The binder covers a mostly helical patch on its target, a Tfx family DNA-binding protein. The patch mixes hydrophobic side chains with lysines and glutamates, and the binder is a nanobody of 113 residues. All structures and outcomes described here come from computation, and none has been measured in an experiment.

Target sequence (possibly a single domain): MNLFLTPKQLEILKLRHDGKTQREIAMLLGTTRENVSIVEKRARENVRKAKKTLDAYERIMAVEINLRGINDVVKIPKAVFKEADAISIKVAHSATDILELIESHIEEHGRAPEKAFVLKSGAIIFE

Starting nanobody: DVQLQASGGGSVQAGGSLRLSCVASQNGVITSYAGWYRQVPGSQRERVALILDDDIEYAGSVEGRFTISRDNAKNSIYLQMNNLKPEDSAVYYCRAFFNRFYWGQGTQVTVSS

The predicted pose of the binder on its target:
Amino acid sequence: MNLFLTPKQLEILKLRHDGKTQREIAMLLGTTRENVSIVEKRARENVRKAKKTLDAYERIMAVEINLRGINDVVKIPKAVFKEADAISIKVAHSATDILELIESHIEEHGRAPEKAFVLKSGAIIFE
Amino acid sequence: DVQLQASGGGSVQAGGSLRLSCVASQNGVITSYAGWYRQVPGSQRERVALILDDDIEYAGSVEGRFTISRDNAKNSIYLQMNNLKPEDSAVYYCRAFFNRFYWGQGTQVTVSS
């Protein structure tokens, strides 16, 4: 298993989540409270950094779908599902949900969307 | 201004059949998205049948008994309801999408045991 956190870091984070104090963890693991504190701090910083990295990647790596060739907006959900499947992304919306997003887009912009962006999360943004 | 007019409701004995119709006021409204929903007093509307592009979906409680269809030349959607049961009693609404969602006015279906 190739994780950004070490097994010790995971163990300490789990024990803290379960309500153990650093002193209790030190006793359980046969180390000092100071060492537990250092390892926990590094673990939490690694988690925060990994989360920020994933957020940045998702915004950069959104997949653009050109919708200009689709004359019937009811066909847009199927086109989005097809393109998302091709890149192994599960769309986080039903076809009806997507039509609701399109409805809102048309109301706001006065025109059908010309582009869709599929995020790694499966969320969709229309332009 | 788009309007959907649902009709064809009525009273029928259990085991009977009814055919609902929904007519749009403008051409092109009932095309790729069309649905039938129903509501009993005190409950939310539930989907009964949906056409989305080439796909058709039914609620499990009506599958095999109800058939949705459309006739683009007549701007109409239909719901053929066979082998009706008392639990099918509800107000039935049609729904369409043409740049936004539209609801029809309801038509009452009452099934006596």
């Amino acid at each position: 298993m190739n994780l950004f956190l070490t097994p010790k870091q995971l163990e300490i984070l789990k024990l803290r989540h379960d309500g153990k104090t650093q002193r209790e963890i030190a006793m359980l693991l046969g180390t000092t409270r100071e060492n537990v504190s250092i390892v926990e701090k590094r673990a939490r910083e690694n988690v925060r950094k990994a989360k920020k990295t994933l957020d940045a990647y998702e915004r950069i790596m959104a997949v653009e779908i050109n919708l200009r060739g689709i004359n019937d907006v009811v066909k847009i959900p199927k086109a989005v599902f097809k393109e998302a499947d091709a890149i192994s992304i599960k769309v986080a919306h039903s076809a009806t949900d997507i039509l609701e997003l399109i409805e809102s887009h048309i109301e706001e912009h006065g025109r059908a969307p010309e582009k869709a962006f599929v995020l790694k999360s499966g969320a969709i943004i229309f332009e | 201004d788009v309007q959907l007019q649902a009709s064809g409701g009525g009273s029928v004995q259990a085991g009977g059949s009814l055919r609902l119709s929904c007519v749009a006021s403008q051409n092109g409204v009932i095309t790729s998205y069309a649905g039938w929903y129903r509501q009993v007093p005190g409950s939310q509307r539930e989907r009964v049948a949906l056409i989305l592009d080439d796909d058709i979906e039914y609620a499990g409680s009506v599958e095999g008994r109800f058939t949705i269809s459309r006739d683009n030349a007549k701007n109409s959607i239909y719901l053929q309801m066979n082998n009706l049961k008392p639990e099918d009693s509800a107000v039935y609404y049609c729904r369409a999408f043409f740049n936004r969602f539209y609801w029809g006015q309801g038509t009452q279906v009452t099934v006596s045991s």

Residues are numbered sequentially along each chain, without an antibody numbering scheme. One helical stretch of the target presents V73, V74, K75 and K78, and another presents T96, L99, E100 and E103. At the start, the binder's CDR1 lies against target V74, its CDR2 meets the lysines, and its CDR3 spans both stretches. Each step mutates the current lead, the best design so far, and is compared with it.

## Step 1: S32D/F101Y

With S32D/F101Y, predicted affinity falls sharply. In the starting design, CDR1 residue S32 hydrogen-bonds to target D72 and rests on V74. F101 in CDR3 packs against target L99, E100 and E103, with a backbone hydrogen bond to E103. The variant has no reliable modelled placement. An aspartate may repel target D72, and the tyrosine hydroxyl may fit poorly, but the two effects cannot be separated.

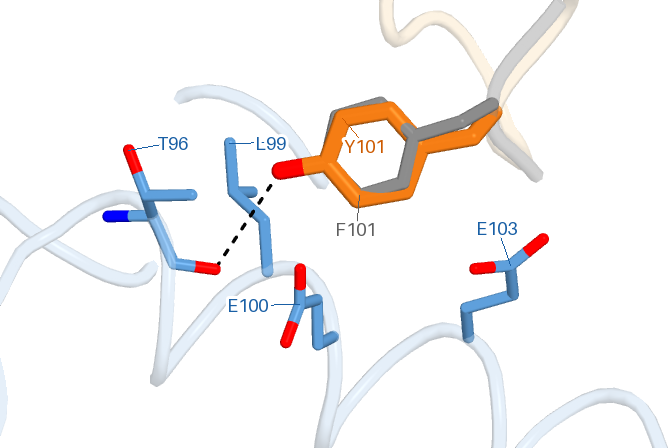
F101Y is shown near target T96, L99, E100 and E103, with the old side chain gray, the new one orange and target residues blue. Each close-up shows one of several predicted models, with close polar atoms joined by dashes; only those that persist from model to model count as bonds in the text.

## Step 2: L50F/R95L

L50F/R95L is predicted to impair binding. Binder L50 in CDR2 only grazes target T96, while R95 in CDR3 brushes T96 and E100. After mutation, the nanobody's position is uncertain. Such light contacts explain little, though phenylalanine could crowd the site and leucine removes a positive charge near a glutamate. The starting design stays.

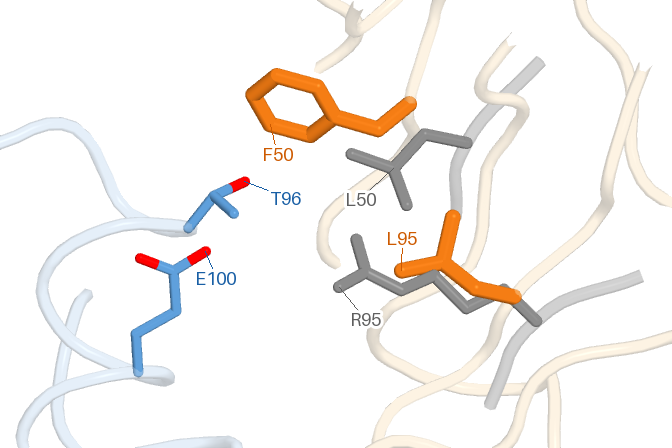
L50F and R95L are shown with target T96 and E100.

## Step 3: D53G/F101A

Predicted binding is far weaker for D53G/F101A, and no dependable complex emerges. Glycine removes the carboxylate with which CDR2 residue D53 forms salt bridges to target K75 and K78. Alanine removes the ring that covers target L99, E100 and E103. Either loss could account for the result.

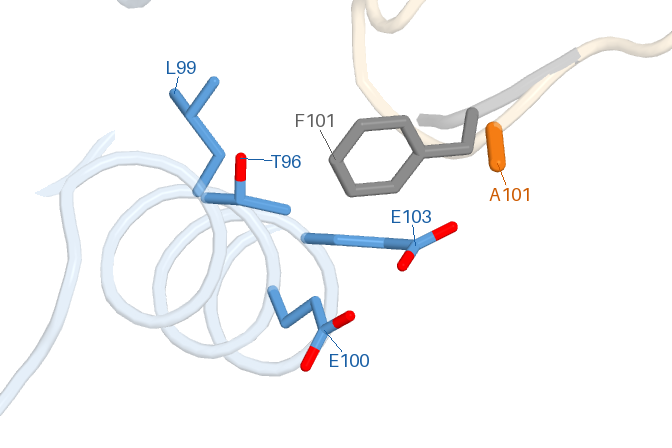
F101A, laid onto the earlier design's pose, is shown with target T96, L99, E100 and E103.

## Step 4: S32G/N99G

S32G/N99G is predicted to improve binding. Binder G32 gives up the serine's hydrogen bond to target D72 and barely reaches V74. In CDR3, N99 lightly touches target V73, E103 and I106, whereas G99 retains only the touch on I106. These reduced contacts do not explain the gain. Glycine's backbone freedom may let one or both loops settle better. Both mutations enter the current lead.

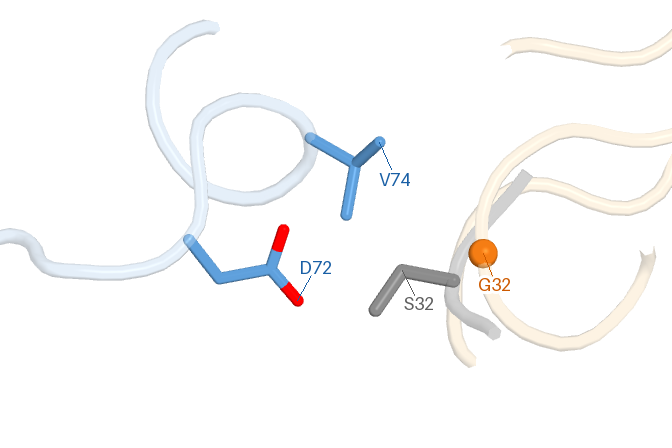
S32G is shown with target D72 and V74.

## Step 5: F97Y/F101E

F97Y/F101E is expected to hurt binding badly. Binder F97 in CDR3 sits on target V73, V74 and L99, a hydrophobic cluster that may have little use for a tyrosine hydroxyl. Replacing F101 with glutamate puts a negative charge beside target E100 and E103. The variant cannot be placed with confidence, so these remain chemical inferences.

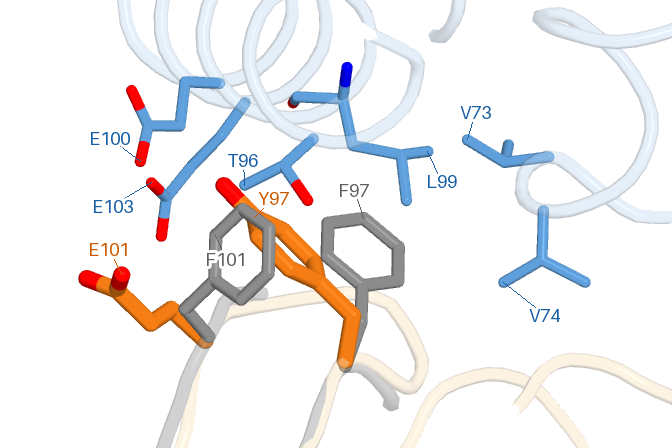
F97Y and F101E, laid onto the earlier design's pose, are shown with target V73, V74, T96, L99, E100 and E103.

## Step 6: G99H/F101L

The G99H/F101L variant is predicted to bind much more weakly, with no well-defined binding mode. Binder G99 has only a glancing contact with target I106, and histidine adds bulk there. Leucine keeps position 101 hydrophobic but lacks the flat ring that lies across target L99 and the glutamates. Hydrophobicity alone may be insufficient, although the histidine could also be responsible.

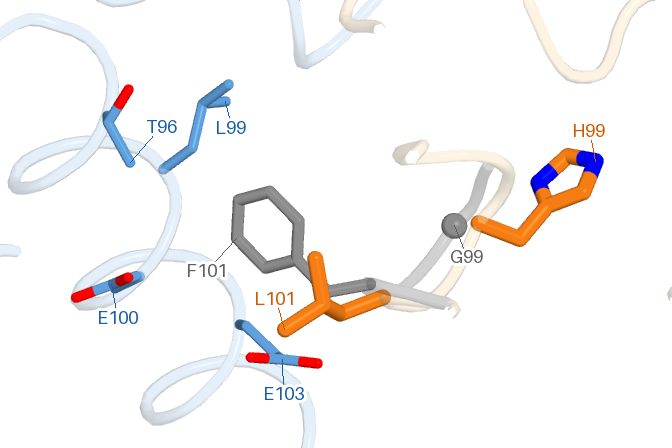
F101L and G99H, laid onto the earlier design's pose, are shown with target T96, L99, E100 and E103.

## Step 7: Y33R/F101A

Predicted affinity drops steeply with Y33R/F101A. In the current lead, CDR1 residue Y33 hydrogen-bonds to target T96 and packs against T96 and L99. The pair of mutations thus takes two aromatic rings off target L99, and the modelled arrangement becomes unreliable. Since F101A is present, we learn little about the arginine itself.

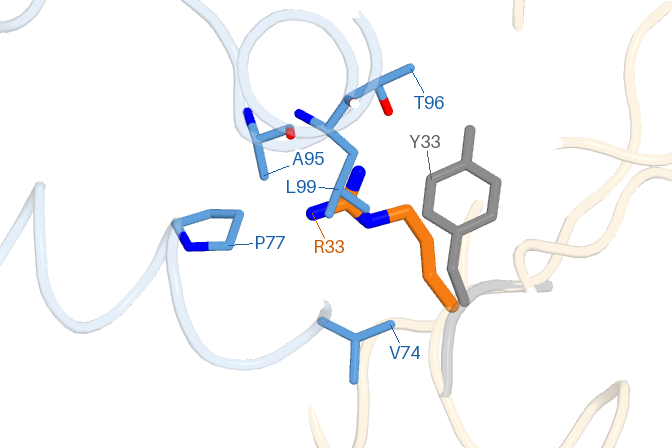
Y33R, laid onto the earlier design's pose, is shown with target V74, P77, A95, T96 and L99.

## Step 8: F97L/F101A

F97L/F101A is predicted to impair binding severely. Both replacements are nonpolar, but both are smaller than the phenylalanines that cover the target from V73 and V74 across L99 to E103. No credible placement remains, plausibly because too much packing surface is gone.

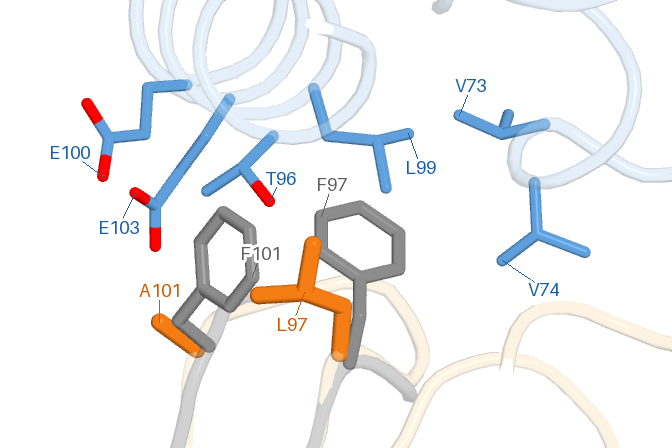
F97L and F101A, laid onto the earlier design's pose, are shown with target V73, V74, T96, L99, E100 and E103.

## Step 9: F97H/F101S

For F97H/F101S, predicted binding is much weaker. Histidine offers a smaller, polar ring to the target's valines and L99, while serine can supply little of the packing of binder F101. The geometry of the complex is unresolved, consistent with this surface preferring large nonpolar partners.

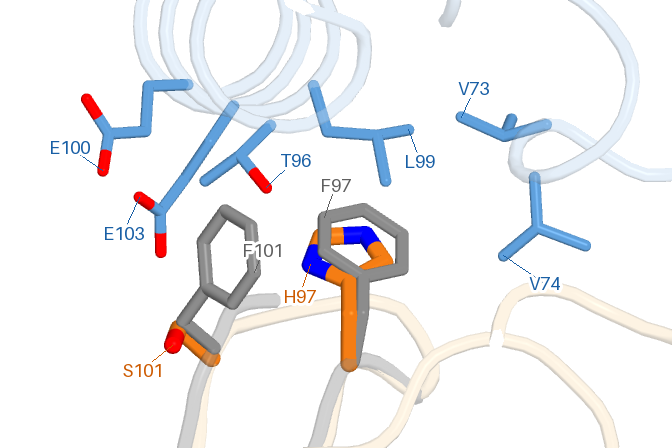
F97H and F101S, laid onto the earlier design's pose, are shown with target V73, V74, T96, L99, E100 and E103.

## Step 10: D55L/F97H

D55L/F97H is expected to hurt considerably. Here binder F101 is intact, yet the nanobody has no trustworthy position. CDR2 residue D55 only skims target K78, whereas F97 packs against V73, V74 and L99. That makes histidine the likelier cause, though losing a negative charge near the lysine may contribute.

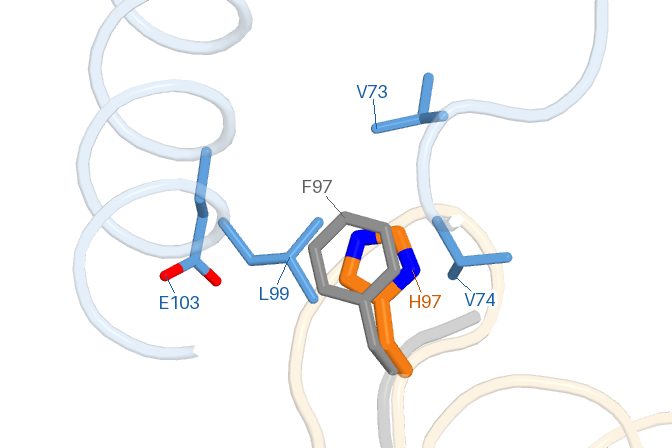
F97H, laid onto the earlier design's pose, is shown with target V73, V74, L99 and E103.

## Step 11: D55W/R100N

Predicted affinity falls a long way with D55W/R100N, and the binding mode is uncertain. Tryptophan replaces the binder's small acid near target K78. In CDR3, R100 lies against target E103, and asparagine has neither its reach nor its positive charge. Both mutations plausibly reduce charge complementarity, even though neither original residue forms a salt bridge.

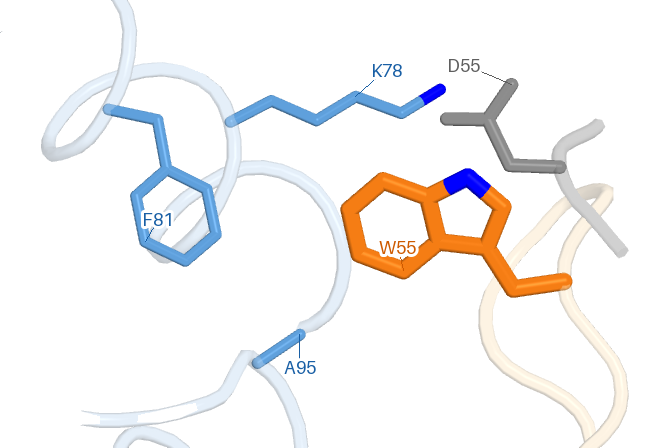
D55W is shown with target K78, F81 and A95.

## Step 12: D53E/F98Y

D53E/F98Y is predicted to bind more tightly. In the current lead, binder D53 forms a salt bridge with target K75 only. E53, longer by one methylene, reaches both K75 and K78. CDR3 position 98 makes no persistent target contact as either phenylalanine or tyrosine. The added salt bridge is the visible explanation, but an indirect effect of Y98 is possible. Both mutations are carried forward.

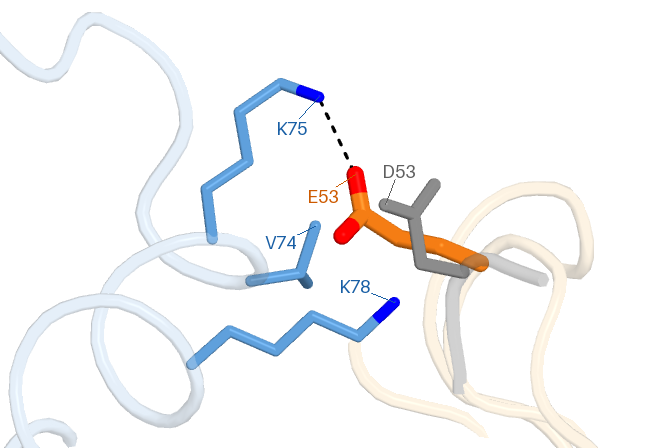
D53E is shown with target V74, K75 and K78.

## Step 13: T31D/L52Y

With T31D/L52Y, predicted affinity rises. CDR2 residue L52 makes only marginal contact with target V74, K78 and A95. Y52 packs against all three and P77, and hydrogen-bonds to the target backbone at V74 and K78. Tyrosine suits such a site because it combines a broad ring with a polar tip.

Binder E53 loses its salt bridge to target K78, and CDR1 position 31 has no lasting contact before or after. The tyrosine probably drives the gain, though it is not tested alone. This variant becomes the current lead.

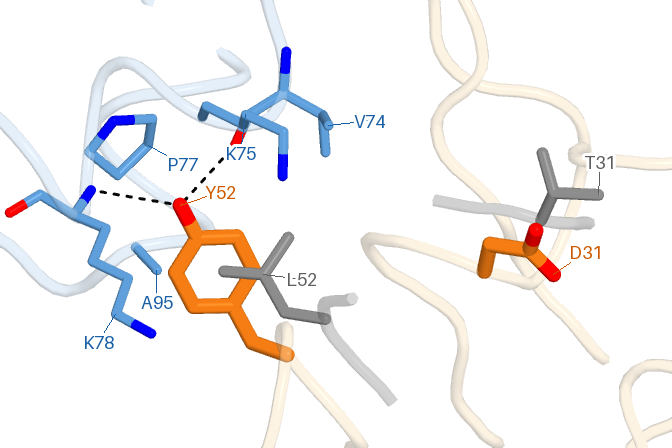
L52Y and T31D are shown with target V74, K75, P77, K78 and A95.

## Step 14: Y52V/G99R

Y52V/G99R is predicted to impair binding. Binder V52 keeps none of the tyrosine's packing or hydrogen bonds, while R99, like the glycine, just brushes target I106. Contacts elsewhere go too: framework residue R47 loses a hydrogen bond to target T96, E53 its salt bridge to target K75, and F97 its packing on target V74. This suggests that Y52 helps seat the whole nanobody, although the arginine may share responsibility.

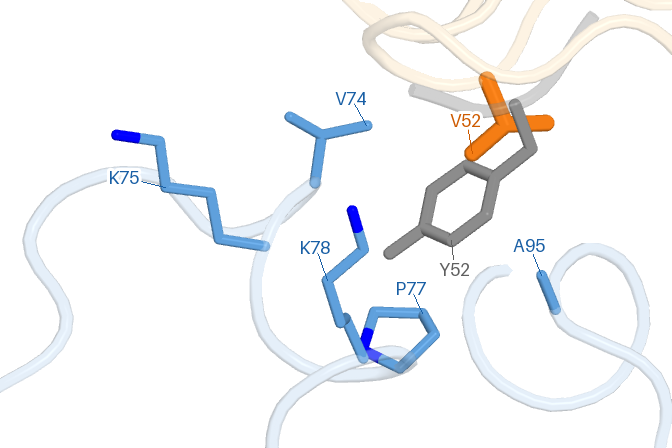
Y52V is shown with target V74, K75, P77, K78 and A95.

## Step 15: E53D/F101A

Predicted binding is far weaker with E53D/F101A, and no reliable complex is obtained. Binder E53 pairs with target K75, as aspartate does in earlier leads, so that reversion seems unlikely to be so disruptive. The evidence points more toward losing the F101 ring from target L99, E100 and E103, even with Y52 present.

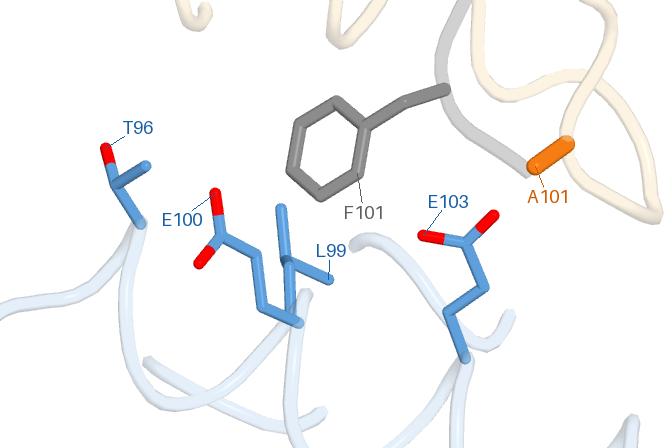
F101A is shown with target T96, L99, E100 and E103.

## Step 16: Y52L/D54P

The Y52L/D54P variant is predicted to bind more weakly. Binder L52 lacks the tyrosine's hydrogen bonds and only grazes target V74 and A95. P54 lightly touches target K78, where D54 has no steady contact, and E53 loses its salt bridge to target K75. Proline may distort CDR2, but the resemblance to step 14 supports a role for the tyrosine. The current lead is unchanged.

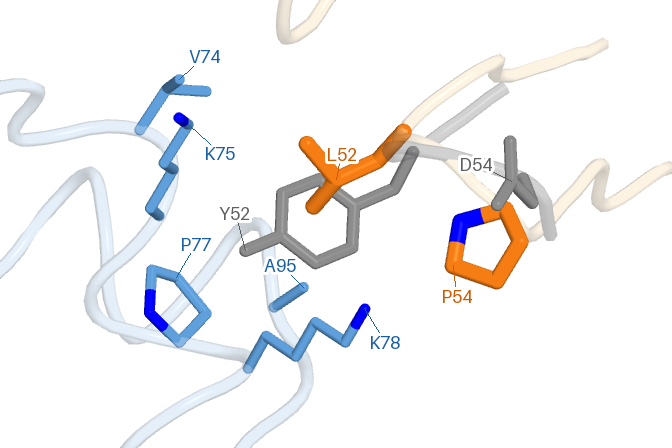
Y52L and D54P are shown with target V74, K75, P77, K78 and A95.

## Step 17: F97W/F101N

F97W/F101N is expected to hurt binding greatly, and the variant has no secure placement. Tryptophan may be too large for the space binder F97 fills against target V73, V74 and L99. Asparagine is a small, polar substitute for F101 on target L99 and the glutamates. Their separate effects are unknown.

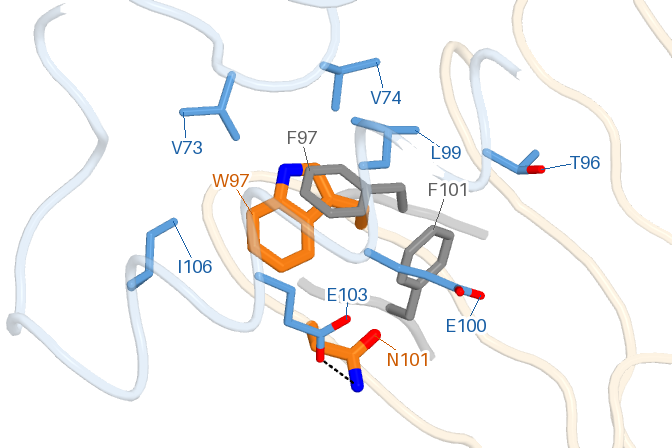
F97W and F101N, laid onto the earlier design's pose, are shown with target V73, V74, T96, L99, E100, E103 and I106.

## The resulting design

The best design comes from step 13 and carries T31D/S32G/L52Y/D53E/F98Y/N99G. Its predicted binding is far stronger than that of the starting nanobody, and its interface is modelled with moderate confidence.

Final sequence: DVQLQASGGGSVQAGGSLRLSCVASQNGVIDGYAGWYRQVPGSQRERVALIYEDDIEYAGSVEGRFTISRDNAKNSIYLQMNNLKPEDSAVYYCRAFYGRFYWGQGTQVTVSS

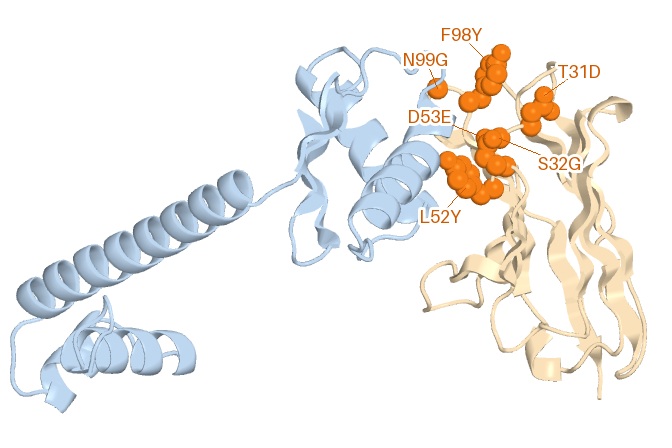
The whole final complex is shown with the target pale blue, the binder pale orange and the side chains that differ from the start as orange spheres.

The predictions favor an aromatic core over the target's hydrophobic residues. Binder F97 covers target V73, V74 and L99, while F101 covers L99, E100 and E103. Every variant that replaces either phenylalanine is predicted to bind far more weakly, although each contains two mutations. Tyrosines fit where packing and hydrogen bonding are both available: binder Y33 at target T96 and L99, and binder Y52 at target V74, P77, K78 and A95.

Around this core, the predictions favor complementary polar groups. Binder E53 pairs with target K75, binder R95 forms a salt bridge with target E100, binder R100 rests on target E103, and binder R47 hydrogen-bonds to target T96. Glycines at binder positions 32 and 99 are favored as a pair, while the contributions of D31 and Y98 are unclear. The changes to avoid are replacing either core phenylalanine, shrinking Y52 to an aliphatic residue and, more tentatively, removing charges that face opposite charges on the target.